# Reshaping a minibinder against a Pedobacter zinc-ribbon protein

The target is the DUF2116 family Zn-ribbon domain-containing protein from Pedobacter yulinensis.

Target sequence: MNNNCRECDRPLNGRADKKFCDDQCRSSYNNRNKKMPVAIVKRIDCFLKKNREVLEKLNPTGKLVVNKSVLLRAGFNFQYHTHTYMTRRGQRYVFCYDQGYLGLESDQILLVRDLPERY

Starting binder sequence: DFMKMIITLREPGKDEIEVIKGEFEDEVSEEEAIKAAKELRDFLREIFGEDATIKVILLSFDHKNGKLVKIFELKENQ

Folding the sequences together gives this model.
Amino acid sequence: MNNNCRECDRPLNGRADKKFCDDQCRSSYNNRNKKMPVAIVKRIDCFLKKNREVLEKLNPTGKLVVNKSVLLRAGFNFQYHTHTYMTRRGQRYVFCYDQGYLGLESDQILLVRDLPERY
Amino acid sequence: DFMKMIITLREPGKDEIEVIKGEFEDEVSEEEAIKAAKELRDFLREIFGEDATIKVILLSFDHKNGKLVKIFELKENQ
Repeated sequence: MNNNCRECDRPLNGRADKKFCDDQCRSSYNNRNKKMPVAIVKRIDCFLKKNREVLEKLNPTGKLVVNKSVLLRAGFNFQYHTHTYMTRRGQRYVFCYDQGYLGLESDQILLVRDLPERY
Repeated sequence: DFMKMIITLREPGKDEIEVIKGEFEDEVSEEEAIKAAKELRDFLREIFGEDATIKVILLSFDHKNGKLVKIFELKENQ
């Protein structure tokens, strides 16, 4: 059985379940193996946050109909959302956190706001 | 009474179109509706620029018969 330090690879003295020479090796190993946030996760989070901000600013009263061109001009990115909700009538609401929308006919979009208890 | 909001937009060389419409919730006062309408107008101006004409119209309707009671337009410099 090889019982070497997982960080420096030197032989370990002591109990068979020992994994590191000392606290410094353990800390270095844990820090090096700590996952940094992936750049793509941060990028998608930025899209989601901007989308939410656009929806929120366009919907100060909680329920409004806007022309789709307003969302497009504001830089809304329709590719990213957090979740969807399907009504019994088959309407698909799309949400970026607590701000959402439903596509209507004639390039109209209904903006809606979800209540906190749903999250 | 209940209130509705209509916002129209006209960009240079284009026809005026209705870009936003909505009904305010019952608890929203006229003062609160005007404040919300001003914030929305300011955001639309940020999106469309200073050359666009943005008209914000607030309408009050009688709750019992649905007839229009009051119309007022938010002035550009309010």

Every structure and binding effect described here comes from computation, not measurement.

## 1. Three swaps in helix 1

The first mutant makes p.Phe43Trp, p.Leu44Gln and p.Phe48Ala in the binder, and the calculation strongly disfavors it. In the starting design, Phe43 rests against target Lys57 and Leu58, Leu44 grazes target Leu58 and Val70, and Phe48 covers target Val70 and Arg73. The mutant cannot be placed reliably, perhaps because too much of this hydrophobic face is disturbed. The start remains the best design so far.

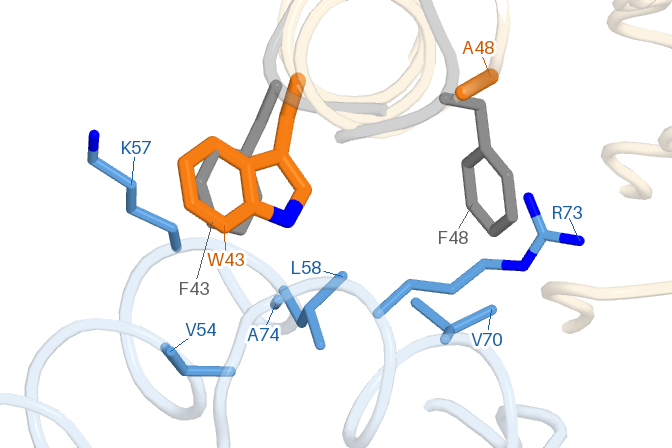
Binder swaps p.Phe43Trp and p.Phe48Ala near target Lys57, Leu58, Val70 and Arg73, with old side chains gray, new ones orange and target residues blue. These views use one predicted model apiece and draw its polar contacts as dashes; only those that persist from model to model count as bonds in the text.

## 2. Two added hydroxyls

With p.Phe24Tyr in strand 2 and p.Phe48Tyr in helix 1, predicted binding is essentially unchanged. Tyr24 still meets target Thr61. Tyr48 keeps target Arg73 but leaves Val70, and binder Ile47 loses its own contact with that arginine. Retaining the rings may be enough, but neither swap is kept.

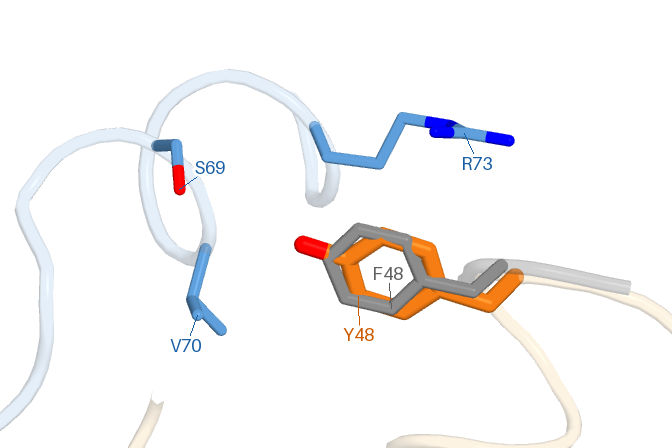
The p.Phe48Tyr swap beside target Ser69, Val70 and Arg73.

## 3. Moving a charge along strand 2

Combining p.Glu23Gln and p.Phe24Asp leaves predicted affinity about level, so the start stays. Position 23 still only brushes target Lys63, while Asp24 gives up the ring's contact with target Thr61. That ring looks dispensable, although new packing of binder Leu40 and Leu44 against the target may compensate.

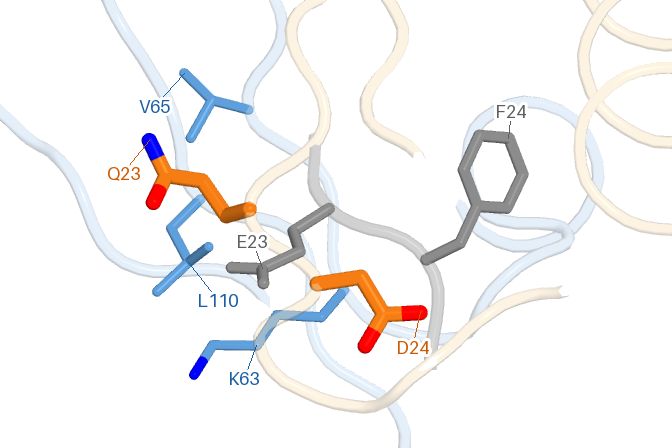
Swaps p.Glu23Gln and p.Phe24Asp near target Lys63 and Val65, with the old binder overlaid on the new pose.

## 4. Smaller helix side chains

Together, p.Leu40Val, p.Phe43Ser and p.Ile47Val are predicted to destabilize the complex severely. Positions 40 and 43 both lose target Leu58, though Ser43 hydrogen-bonds to the backbone of target Lys57. Position 47 trades target Arg73 for Lys57 as the binder shifts, and binder Lys21 loses its backbone bond to target Val65. The larger side chains probably help hold the strands in alignment.

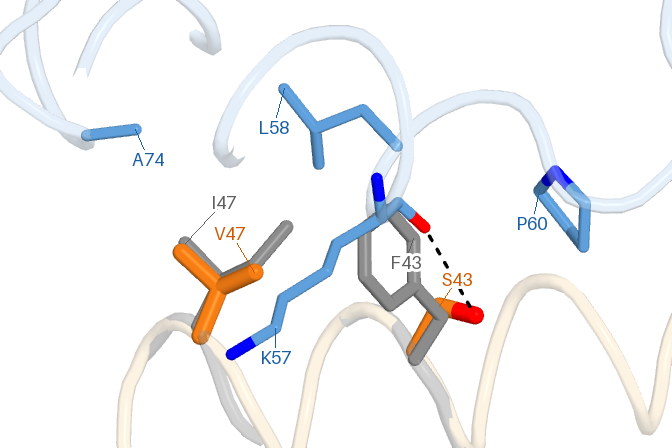
Swaps p.Ile47Val and p.Phe43Ser near target Lys57, Leu58, Pro60 and Ala74, with the old binder overlaid on the new pose.

## 5. A loop and position 40

Predicted affinity is lower with the loop swaps p.Glu11His and p.Lys14Ile plus p.Leu40Ile in helix 1. Replacing Lys14 removes a positive charge near target Arg73, but Glu11's salt bridge to that arginine goes too. Ile40, branched closer to its backbone than leucine, keeps target Pro60 and misses Leu58. Either loss could be responsible.

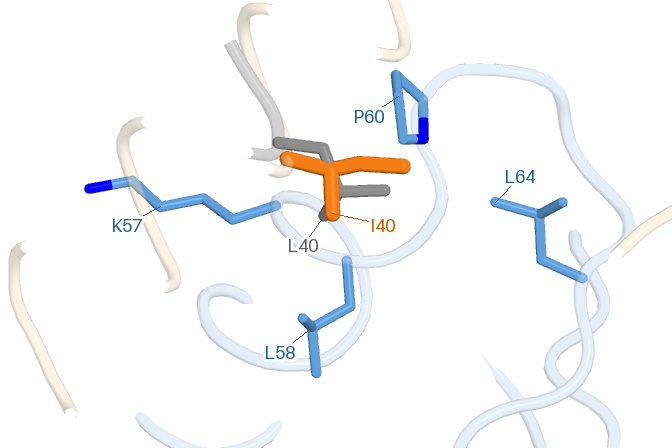
The p.Leu40Ile swap among target Lys57, Leu58, Pro60 and Leu64.

## 6. Redistributing bulk

This mutant carries p.Glu18Ser, p.Leu40Trp and p.Phe43Met, and predicted binding is sharply reduced. No trustworthy bound arrangement emerges. Glu18, in strand 2, only skims target Asn67 in the start, so suspicion falls on the helix, where tryptophan may not fit leucine's space beside target Leu58 and Pro60.

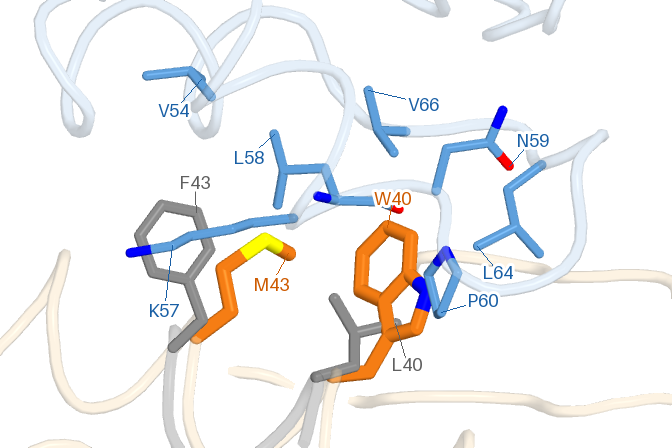
Swaps p.Leu40Trp and p.Phe43Met near target Lys57, Leu58 and Pro60, with the mutant overlaid on the earlier pose.

## 7. Trimming strand 1 and helix 1

The calculation heavily disfavors p.Met5Ala, p.Ala36Gly and p.Phe43Ile as a set. Position 5 lets go of target Leu64 and position 36 of target Pro60, while Ile43 contacts target Leu58 and Pro60 but no longer Lys57. As in mutant 4, the binder slides and loses its backbone bond to target Val65, again suggesting that side-chain bulk supports the strand pairing.

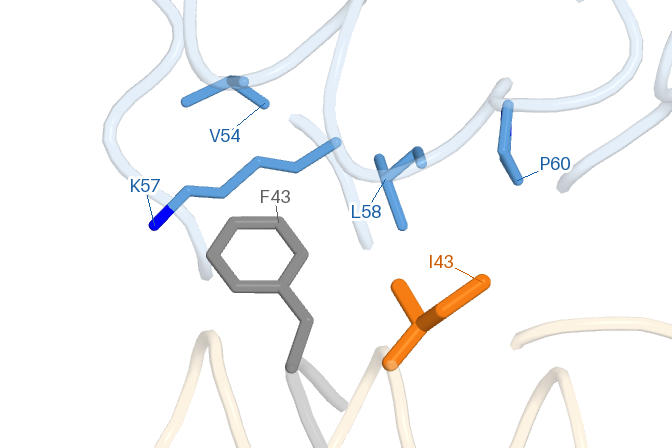
The p.Phe43Ile swap beside target Val54, Lys57, Leu58 and Pro60.

## 8. Similar chemistry, different sizes

Predicted binding is reduced by p.Ile20Val, p.Glu25Asp and p.Phe43Met together. In strand 2, Ile20 spans target Leu64 and Val66, whereas the shorter valine reaches only Leu64. Loop residue Asp25 loses a faint contact with target Thr61. Met43 retains target Lys57 and Leu58, though a flexible chain may cover them less well than a ring.

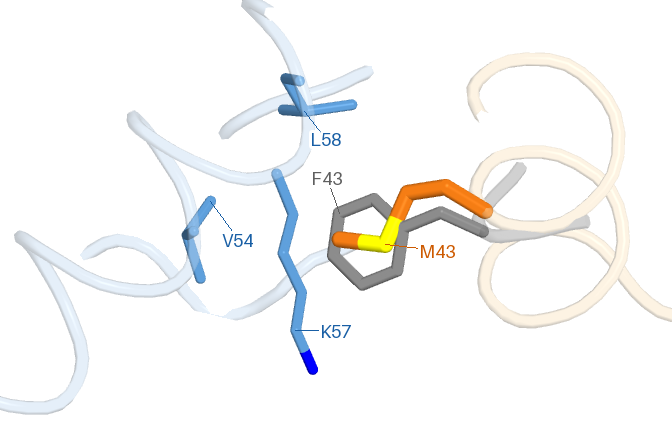
The p.Phe43Met swap beside target Val54, Lys57 and Leu58.

## 9. Two rings and an amide

With p.Glu11Trp, p.Glu25Asn and p.Leu40Phe, predicted affinity is much lower. Trp11 leans on target Arg73 but cannot form a salt bridge, and Asn25 stays marginal. Phe40 adds target Lys57 and Leu64 to its neighbors, yet binder Val19 loses its backbone bond to target Asn67 and its contact with Val70. More packing at one spot need not mean a better fit overall.

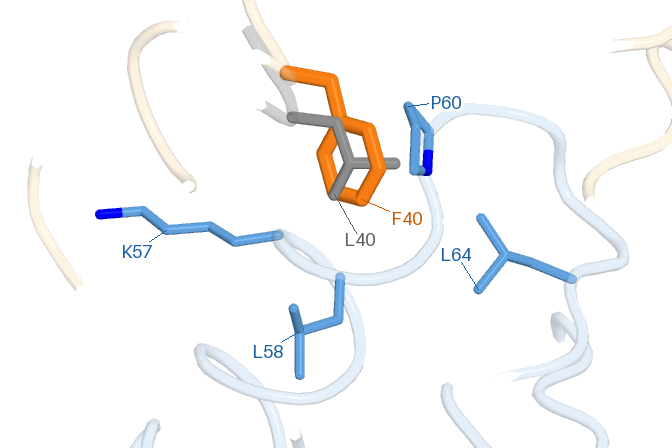
The p.Leu40Phe swap among target Lys57, Leu58, Pro60 and Leu64.

## 10. Positions 21 and 44

The pair p.Lys21His and p.Leu44Asp is predicted to destabilize the complex greatly. Lys21 originally pairs with target Val65, and Leu44 lies near target Leu58 and Val70. The mutant has no dependable pose to inspect, but placing a charged aspartate in such oily surroundings is probably costly.

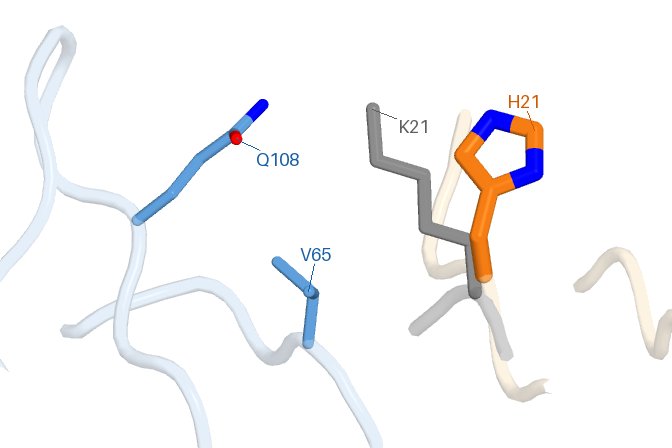
The p.Lys21His swap near target Val65 and Gln108, with the mutant overlaid on the earlier pose.

## 11. One ring added, one removed

Introducing p.Ile20Phe and p.Phe48Asp is disfavored by the calculation. The binder shifts, with Phe20 meeting target Val66 and Val70 instead of Leu64 and Val66. Asp48 replaces ring packing with a salt bridge to target Arg73, while binder Glu11 loses its own. The new ion pair seems merely to replace an existing one.

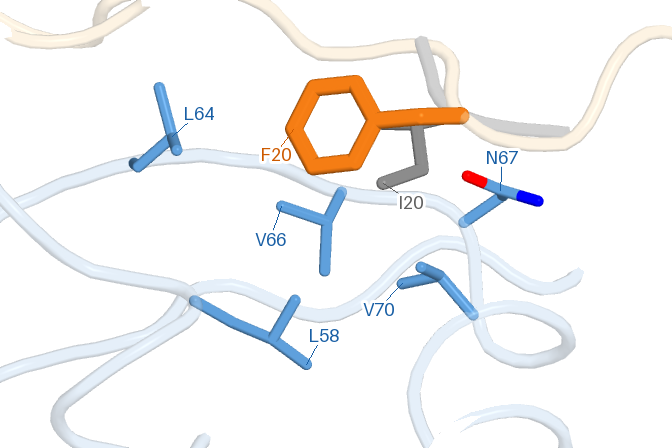
The p.Ile20Phe swap near target Leu64, Val66 and Val70, with the old binder overlaid on the new pose.

## 12. Two histidines

Predicted binding hardly moves with p.Lys21His and p.Phe48His, and the start is still the best design so far. His21 preserves the backbone bond and packing with target Val65, and the ring of His48 still covers target Val70 and Arg73. Since His21 is tolerated here, Asp44 is the likelier cause of mutant 10's result.

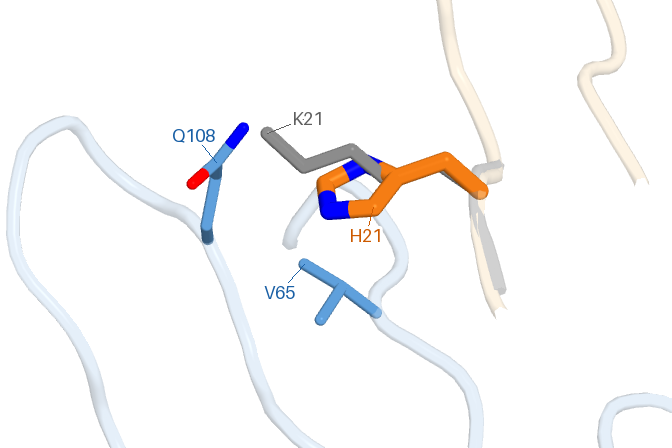
The p.Lys21His swap beside target Val65 and Gln108.

## 13. A more positive binder

Predicted binding is improved by p.Glu18Gln, p.Asp26Lys and p.Ser60Arg, and this mutant becomes the best design so far. Position 18 goes from skimming target Asn67 to hydrogen-bonding it through the binder backbone. Positions 26, in a loop, and 60, in strand 3, make no lasting target contact before or after.

The strand pairing also extends, with binder Glu23 and Glu25 gaining backbone bonds to target Lys63 and Thr61. That plausibly explains the gain, though no single swap can be credited.

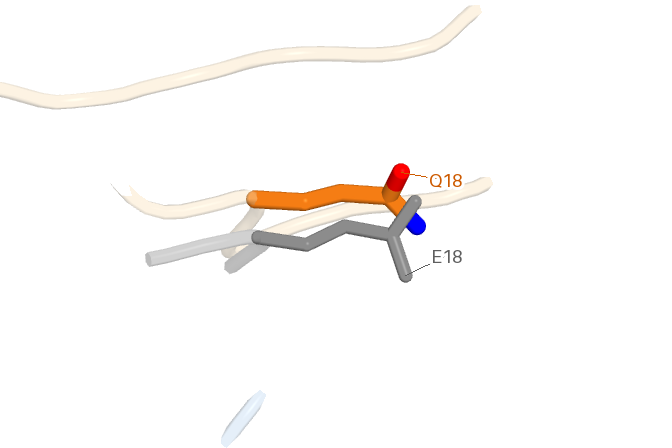
The p.Glu18Gln swap, with no target residue close enough to draw.

## 14. Positions 8 and 39

Adding p.Thr8Glu in strand 1 and p.Glu39Gln in helix 1 is favored by the calculation, so both join the best design so far. Neither position engages the target steadily in either version, and binder Val19 actually loses its hold on target Asn67 and Val70. The contacts do not explain this gain.

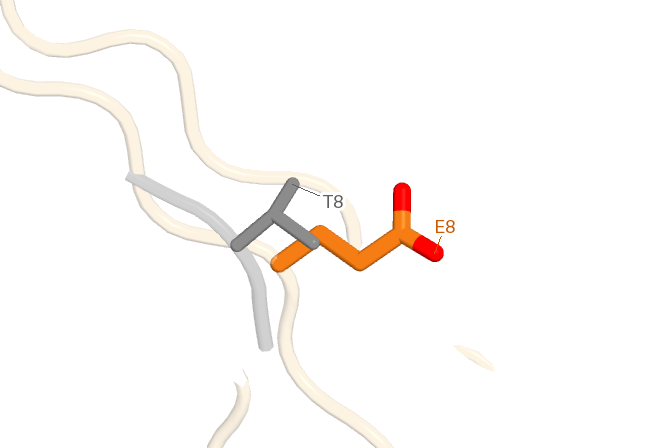
The p.Thr8Glu swap, with no target residue near enough to show.

## 15. Two glutamates and an alanine

Against that updated design, p.Glu11Gln, p.Glu23Asp and p.Ala36Phe give lower predicted affinity and are dropped. Asp23 keeps the backbone bonds to target Thr61 and Lys63, and Phe36 still touches target Pro60. Gln11 exchanges the salt bridge to target Arg73 for a hydrogen bond. The missing charge is a plausible cause, though bulk at 36 may contribute.

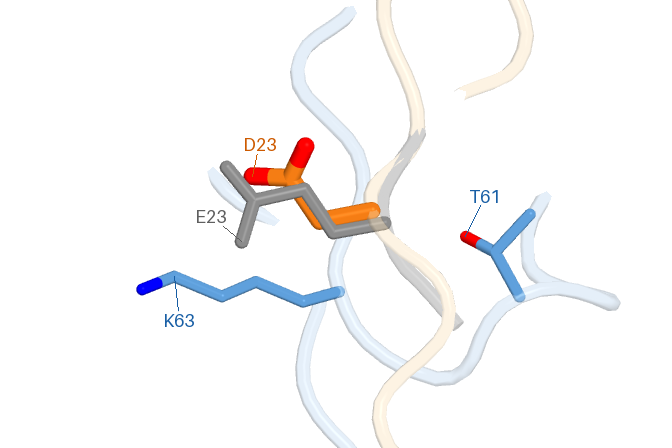
The p.Glu23Asp swap beside target Thr61 and Lys63.

## 16. Two leucines and a lysine

A large drop in predicted affinity follows p.Ile20Leu, p.Phe24Leu and p.Phe43Lys. All three positions keep their target neighbors, but binder Glu25 loses its backbone bond to target Thr61 and its packing against Gly62 and Lys63. Lys43 also puts a positive charge beside target Lys57, which may add repulsion.

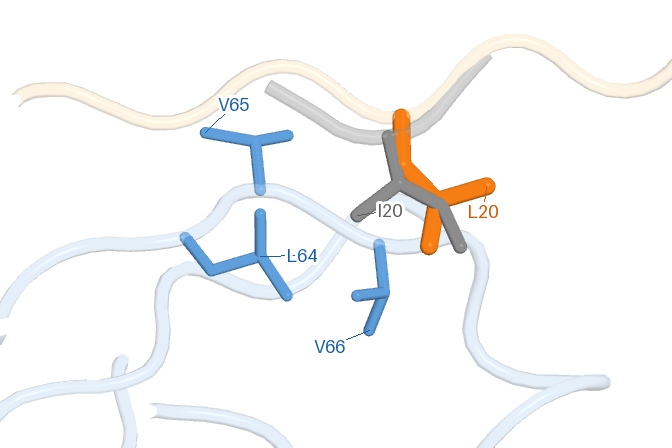
The p.Ile20Leu swap beside target Leu64, Val65 and Val66.

## 17. An aspartate and two tyrosines

The calculation is roughly neutral on p.Glu25Asp, p.Phe43Tyr and p.Phe48Tyr, which are not carried forward. Asp25 keeps its backbone bond to target Thr61 and trades contact with target Lys63 for a salt bridge to Arg113. Both tyrosines preserve the phenylalanines' contacts, consistent with the ring being the useful feature.

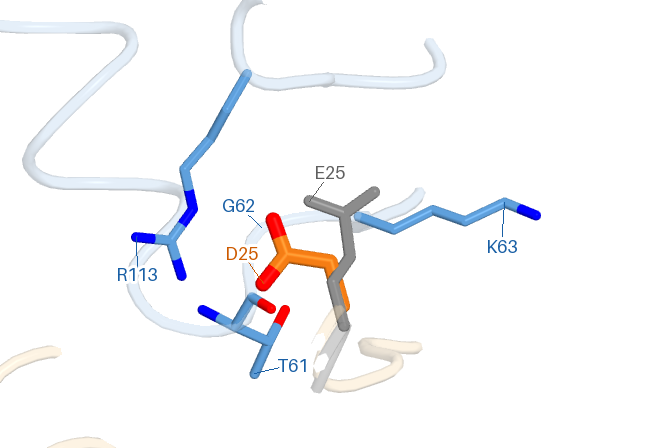
The p.Glu25Asp swap near target Thr61, Gly62, Lys63 and Arg113.

## What this target wants from a binder

The overall best design is mutant 14, carrying p.Thr8Glu, p.Glu18Gln, p.Asp26Lys, p.Glu39Gln and p.Ser60Arg. Its predicted binding is far better than the start's, and its interface is modelled with confidence.

Final binder sequence: DFMKMIIELREPGKDEIQVIKGEFEKEVSEEEAIKAAKQLRDFLREIFGEDATIKVILLRFDHKNGKLVKIFELKENQ

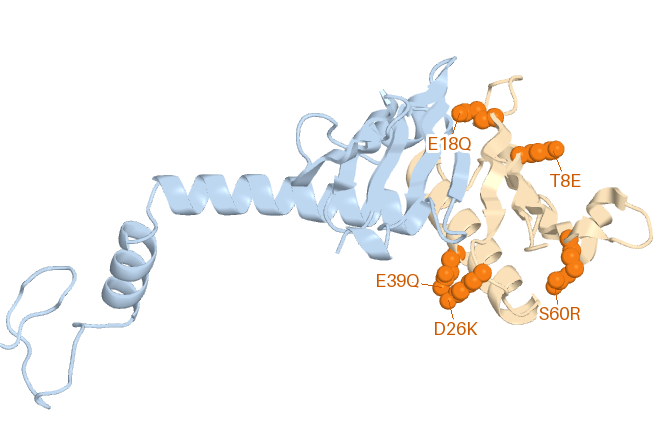
The final complex, with the target pale blue, the binder pale orange and side chains that differ from the start as orange spheres.

The predictions favor a binder whose backbone pairs with the target's, here through Lys21, Glu23 and Glu25 against target Val65, Lys63 and Thr61. Side chains there have some freedom, as does position 24. Binder Ile20, over target Leu64 and Val66, looks more demanding.

They also favor a closely fitted hydrophobic helix face: a small Ala36 at target Pro60, Leu40 at target Leu58 and Pro60, a nonpolar 44, and Ile47 at target Arg73 and Ala74. Position 43 suits phenylalanine or tyrosine over target Lys57 and Leu58, while 48, over target Val70 and Arg73, also accepts histidine. Binder Glu11 supplies a charge partner for that arginine.

The calculation disfavors mutants that shrink or overfill this face, put charges into it, or replace Glu11, although every swap is tested alongside others, so individual blame is an inference. Both predicted gains leave the hydrophobic face intact and change polar residues at the interface's edge or away from it.